Designing a minibinder against a peptidase M15B domain-containing protein from Clostridiaceae

Target sequence: MLNEKTREAAVLFLRIAEDQGLEVMITETYRTQERQDYLYEQGRTRPGQVVTWTRNSQHTKRNAFDIAKNVRGEEYSDKEFFRKAAEIGEMIGLEAGYFWGDGKQDMPHFQMNRFGRIYYPEGYE

Starting binder: DFIEEIRKKIREILAKAKSKEDLIIKILELMDEYKEEDPDAGFYIWRYVLIETNKRYAIRLIR

Modelled complex:
Amino acid sequence: MLNEKTREAAVLFLRIAEDQGLEVMITETYRTQERQDYLYEQGRTRPGQVVTWTRNSQHTKRNAFDIAKNVRGEEYSDKEFFRKAAEIGEMIGLEAGYFWGDGKQDMPHFQMNRFGRIYYPEGYE
Amino acid sequence: DFIEEIRKKIREILAKAKSKEDLIIKILELMDEYKEEDPDAGFYIWRYVLIETNKRYAIRLIR
């Protein structure tokens, strides 16, 4: 379960995204520290592509969620969908991994800001 | 068959949800209920919500 503030942000995010015609599904919320450590070792001590930059994921703190496009066969291929979603998230106080630079882009990822502040656009309160 | 169990719960959620916000919260709670059994439960749940609502209009109809 997402923590209370991050769940509130996710609900607001999904409401706005739907109103803008984005078909969003949330694919992941909480991740165990054991799972995070396992993912971190891929491409380092285990073979495979590097898939995470940290052992200290906000998913283990119930403070992050991942999305996909809810269209079969196009879940991750529509980069404009993810850009629009990222803009919505940033507007309401989420930090979007889509905008992470230096080759660290994590297009599906969103996390609550460290202060837990949510900005409601007019008409969404 | 826990897939069919999930489907029945989704139908109940859709029948009882009082608002878009209520629907979203119930979907998130259902994902958590089944994530230990199947880490891909979220994909099944969101897809089946779409199927049961007969297209993309279901969340819009709850307004």
């Amino acid at each position: 379960m997402l923590n209370e503030k991050t769940r509130e942000a996710a609900v607001l995010f999904l409401r706005i995204a739907e109103d803008q015609g984005l078909e969003v599904m949330i694919t992941e919320t909480y991740r165990t520290q054991e799972r995070q450590d396992y993912l971190y070792e891929q491409g380092r001590t285990r073979p495979g592509q590097v898939v995470t930059w940290t052992r200290n994921s906000q998913h283990t703190k119930r403070n992050a969620f991942d999305i996909a496009k809810n269209v079969r066969g196009e879940e991750y291929s529509d980069k404009e969908f993810f850009r629009k979603a990222a803009e919505i998230g940033e507007m309401i106080g989420l930090e979007a991994g889509y905008f992470w630079g230096d080759g660290k882009q994590d297009m599906p990822h969103f996390q609550m800001n460290r202060f837990g502040r949510i900005y409601y656009p007019e008409g969404y309160e | 068959d826990f897939i069919e169990e999930i489907r029945k719960k989704i139908r109940e959620i859709l029948a009882k949800a009082k608002s878009k916000e209520d629907l979203i919260i119930k979907i998130l709670e259902l994902m958590d209920e089944y994530k230990e059994e199947d880490p891909d439960a979220g994909f099944y749940i969101w897809r089946y919500v779409l199927i049961e609502t007969n297209k993309r209009y279901a969340i819009r109809l709850i307004r």

All structures and binding effects here are computed predictions, and none has been measured in an experiment.

1. I24F, in the binder's second helix, ranks higher than the starting design. The start has no reliable modelled pose, whereas Phe24 settles against Val11, Leu14 and Arg15 on a target helix. The larger ring probably provides a hydrophobic anchor that isoleucine could not. This mutant becomes the best design so far.

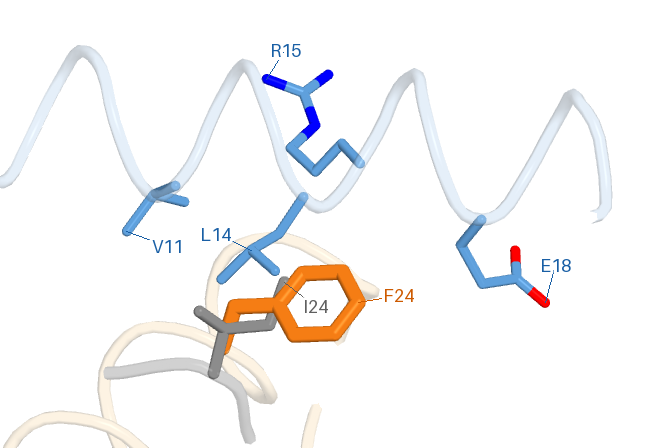
I24F beside target Val11, Leu14, Arg15 and Glu18, with the old side chain gray, the new one orange and target residues blue. Each close-up shows one of several predicted models, with close polar atoms joined by dashes; the discussion ignores those that don't recur across predictions.

2. Combining F24Y with R47D is computed to be strongly unfavorable, and the pose becomes uncertain. Arg47, in the binder's third helix, had hydrogen-bonded to target Asn70 and formed a salt bridge with Glu75, which aspartate could repel. Tyr24 adds a hydroxyl near a partly hydrophobic patch. Either could be responsible, and neither is kept.

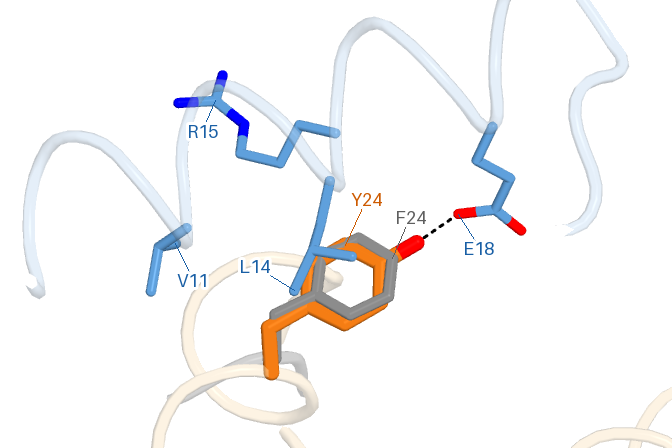
F24Y with target Val11, Leu14, Arg15 and Glu18.

3. The M31V and F43V mutant ranks far lower, with no dependable pose. Binder Met31 and Phe43 had rested on Ile26 and Met25, respectively, in a target strand. The short, branched valines may fail to reach it or may weaken the binder's helices. Both are discarded.

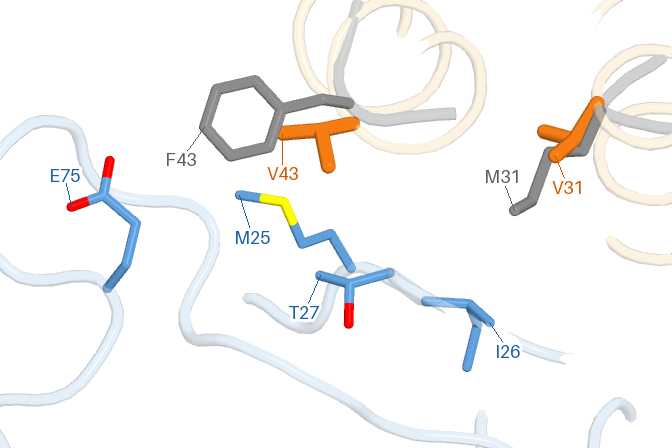
F43V and M31V, overlaid on the earlier design's pose, with target Met25, Ile26, Thr27 and Glu75.

4. D32E together with L50K is computed to be favorable. Glu32 keeps the contact with target Met1 and adds a hydrogen bond to its backbone. Where Leu50 merely lay against target Asn70, Lys50 hydrogen-bonds to that residue's backbone and forms a salt bridge with Glu23. Both seem suited to their polar surroundings, and both carry forward.

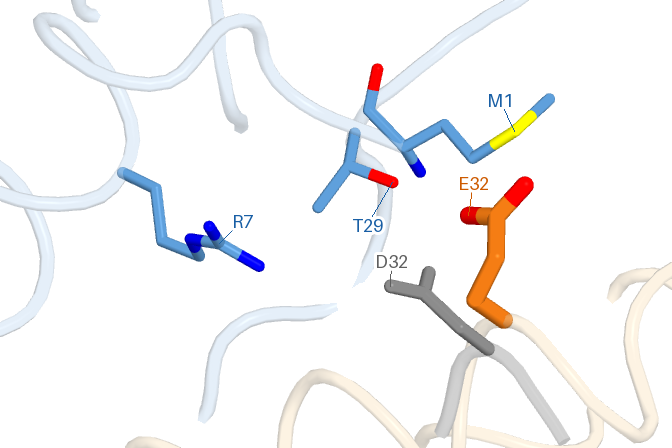
D32E near target Met1, Arg7 and Thr29.

5. With K35Q and W46S, the design ranks far lower. Binder position 35 trades a hydrogen bond to the target's Tyr30 backbone for bonds to Thr29. Ser46 preserves the hydrogen bonds to target Ile26 and Asn70 but loses tryptophan's packing on Leu14 and Ile26. That lost burial is a plausible cause, though the pair cannot prove it. The mutant is dropped.

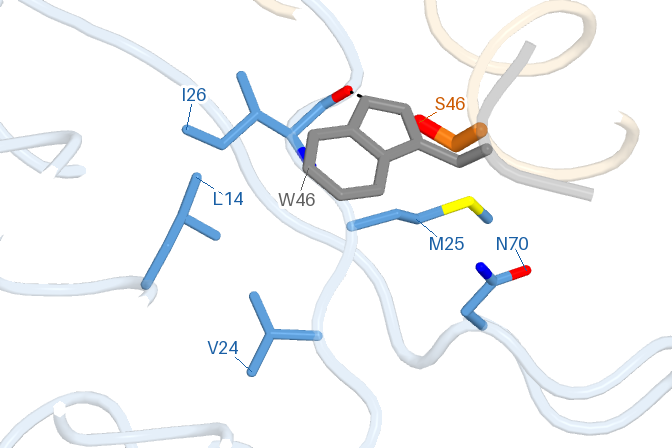
W46S among target Leu14, Val24, Met25, Ile26 and Asn70.

6. Introducing E32K and R47K is computed to be very unfavorable, leaving no reliable pose. Lys32 reverses the charge of the residue that bonded to target Met1. Lys47 stays positive but lacks arginine's flat guanidinium group, which may help it lie against target Arg72 while pairing with Glu75. Neither mutation is retained.

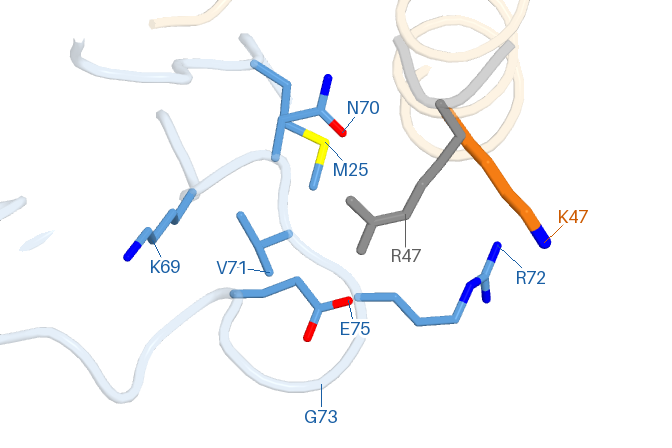
R47K, overlaid on the earlier design's pose, beside target Met25, Asn70, Arg72 and Glu75.

7. F43H plus K50N ranks much lower and is set aside. His43 touches target Met25 and Thr27 just as phenylalanine did. Asn50 keeps the hydrogen bond to the target's Asn70 backbone but gives up the Glu23 salt bridge. This suggests that lysine's charge matters, although histidine may share the blame.

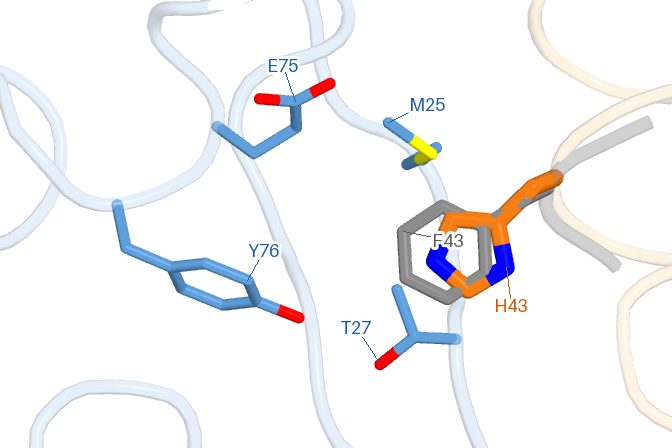
F43H with target Met25, Thr27, Glu75 and Tyr76.

8. On its own, M31N is computed to be unfavorable. Methionine packed against target Ile26 and Thr27, while asparagine instead hydrogen-bonds to the Ile26 backbone. The new bond apparently does not repay the lost nonpolar contact, so Met31 stays.

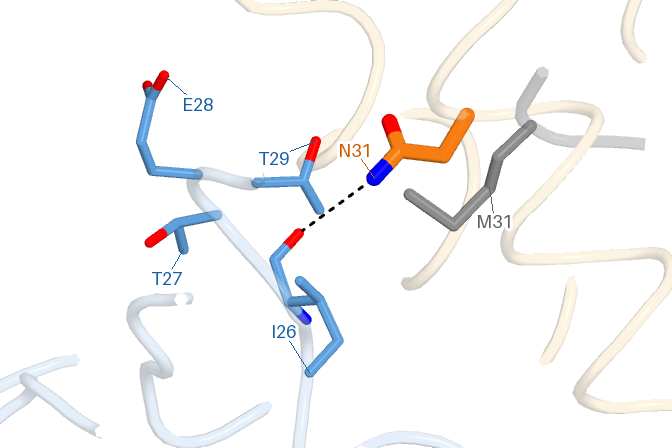
M31N beside target Ile26, Thr27, Glu28 and Thr29.

9. A mutant carrying I25E, E32Y, F43L and R63E ranks far lower and has no trustworthy pose. Glu25 puts a charge where isoleucine touched target Val11, and Tyr32 removes the carboxylate near target Met1. Leu43 replaces the ring on target Met25 and Thr27, while binder Arg63 had no lasting contact to lose. The cause cannot be isolated, and none is kept.

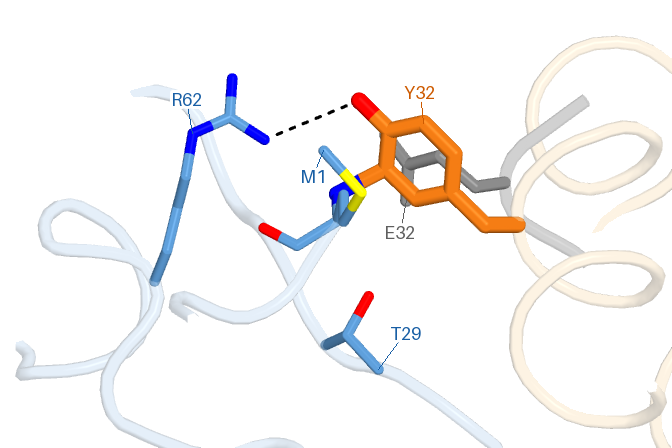
E32Y near target Met1, Thr29 and Arg62.

10. K35Q paired with Y57G ranks higher, giving a new best design so far. Gln35 again exchanges the bond to target Tyr30 for hydrogen bonds to Thr29, and binder Glu32 gains contacts with target Leu2 and Thr29. Position 57, in a binder loop, makes no steady contact before or after. The bonds around Thr29 may explain the gain, but an indirect effect of glycine is also possible.

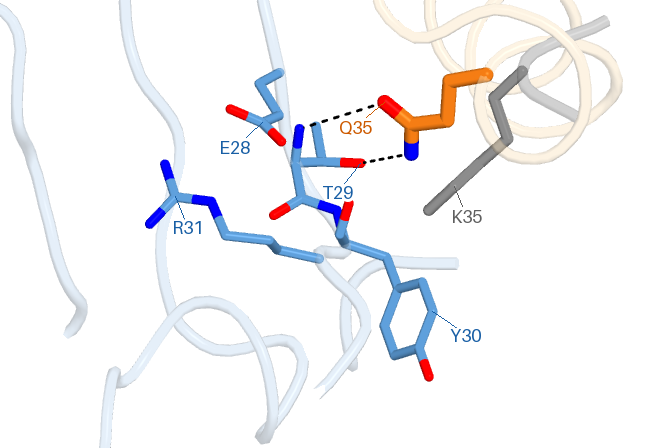
K35Q with target Glu28, Thr29, Tyr30 and Arg31.

11. E32Q with P39V is computed to be unfavorable. Gln32 bonds to the target's Met1 backbone but loses Leu2 and Thr29, and binder Gln35 loses its bond to the Thr29 backbone. In a binder loop, Val39 packs on target Arg35, which proline only grazed. That contact seems not to offset the losses, and both mutations are dropped.

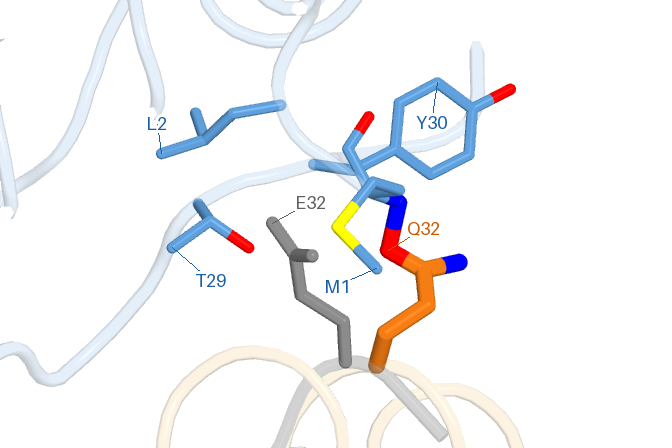
E32Q near target Met1, Leu2, Thr29 and Tyr30.

12. L28I, M31L, E32T and G42H together leave the ranking about the same. Ile28 adds contact with target Leu14, Leu31 still covers Ile26 and Thr27, and His42 reaches Met25 and Thr27. Thr32 retains only a hydrogen bond to target Thr29, and binder Lys20 loses its salt bridge with Asp19. Gains and losses may cancel, and the best design so far stands.

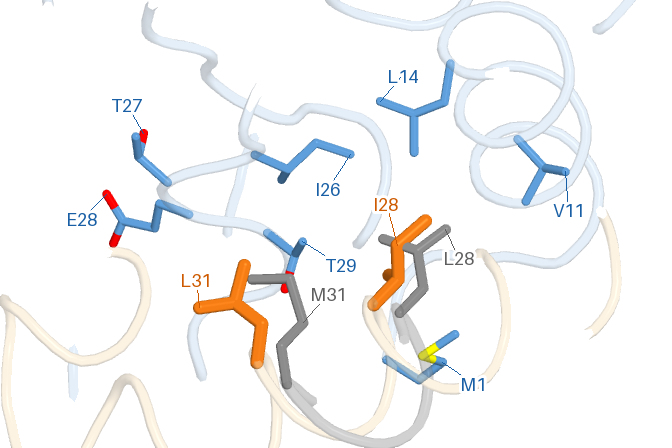
L28I and M31L with target Val11, Leu14, Ile26 and Thr27.

13. The combination of K20R, L28F, Q35P and G42I ranks lower. Phe28 spreads across target Met1, Arg7, Ala10, Leu14 and Ile26, and Ile42 touches Thr27. Arg20 keeps the salt bridges to target Glu18 and Asp19 but approaches the like-charged Arg15. Pro35 loses the Thr29 hydrogen bonds and may distort its helix. The extra packing apparently cannot compensate, so the mutant is discarded.

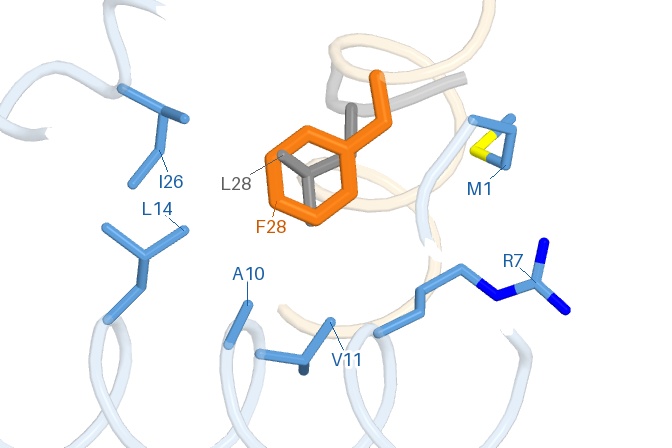
L28F with target Met1, Arg7, Ala10, Val11, Leu14 and Ile26.

14. Together, E21K, E32D, F43E and R63N are computed to be favorable, and all carry forward. Unlike arginine, Asn63 at the binder's tail engages the target, hydrogen-bonding to Arg15 and Asp19 and resting on Tyr124. Lys21 still touches target Arg15, and Glu43 still lies on Met25 and Thr27, so an aromatic ring is evidently not required there. Asp32 only brushes target Thr29. The tail's contacts are a plausible source of the gain, though this is not tested separately.

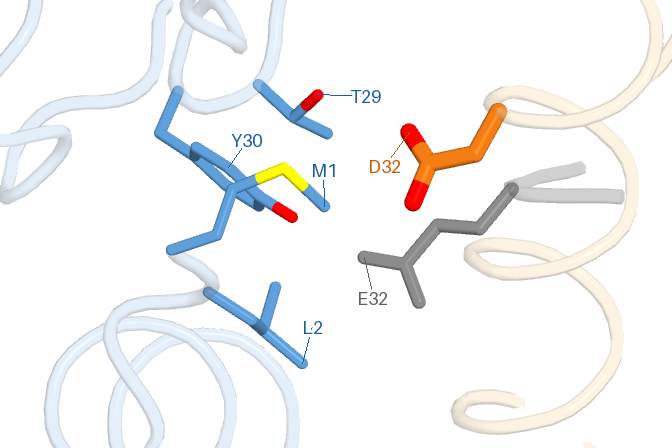
E32D near target Met1, Leu2, Thr29 and Tyr30.

15. The F2V, M31I, A41I and W46S mutant ranks lower and is not kept. Binder positions 2 and 41 have no steady target contact either way, and Ile31 packs on target Ile26 as methionine did. Ser46 again gives up packing on target Leu14 and Ile26, making it the likeliest culprit.

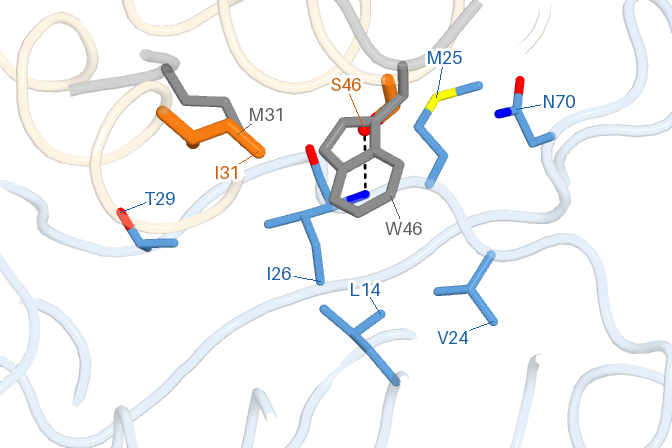
W46S and M31I with target Leu14, Met25, Ile26, Thr29 and Asn70.

16. W46S alone is computed to be unfavorable. The hydrogen bonds to target Ile26 and Asn70 survive, but serine packs only on Met25. Binder Leu28 picks up contacts with target Ala10, Val11 and Leu14, yet these apparently cannot replace the buried indole ring. Trp46 stays.

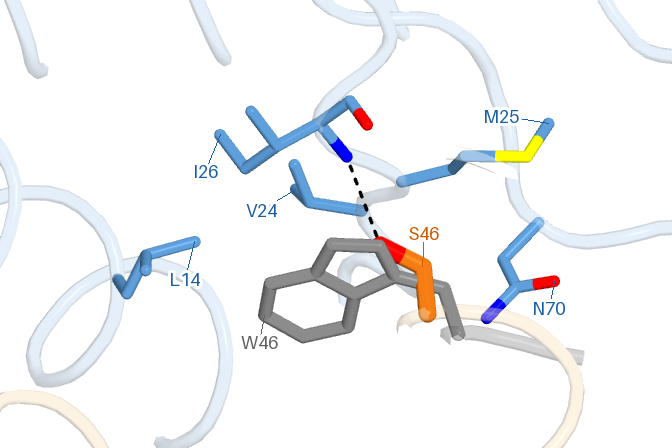
W46S beside target Leu14, Val24, Met25, Ile26 and Asn70.

The best design overall is mutant 14, which ranks far higher than the start and has a confidently predicted interface. It carries E21K, I24F, K35Q, F43E, L50K, Y57G and R63N, with position 32 back to its original aspartate.

Final binder: DFIEEIRKKIREILAKAKSKKDLFIKILELMDEYQEEDPDAGEYIWRYVKIETNKRGAIRLIN

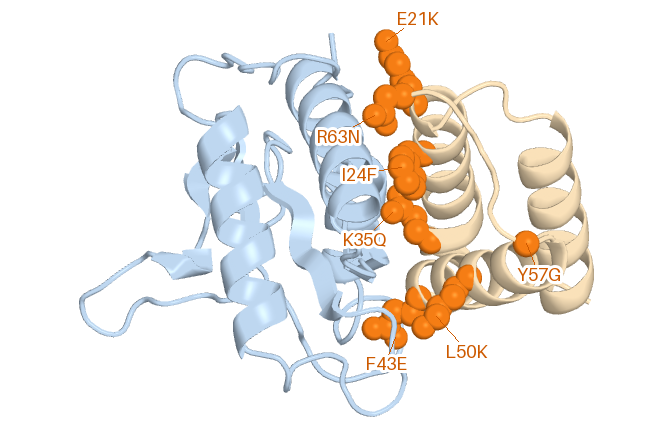
The final complex, with the target pale blue, the binder pale orange and side chains that differ from the start as orange spheres.

For this target, the predictions favor a hydrophobic center covering Val11, Leu14, Met25 and Ile26. The binder supplies it with large aromatics at Phe24 and Trp46 and nonpolar side chains at Ile25 and Met31. Mutations made singly support positions 24, 31 and 46 most directly.

Around that center, the predictions favor complementary polar groups, though the evidence comes from combined mutations. Binder Lys20 pairs with target Glu18 and Asp19, Arg47 with Glu75, and Lys50 with Glu23, while Asn63 hydrogen-bonds to Arg15 and Asp19. Position 43 can accept glutamate, and contacts from position 32 to the target's N-terminus appear dispensable.

The predictions argue against shrinking Trp46 to serine or making Met31 small and polar and, less certainly, against replacing Arg47 or Lys50 or putting proline in the second helix. Added hydrogen bonds or packing elsewhere should not be expected to make up for a weakened hydrophobic center.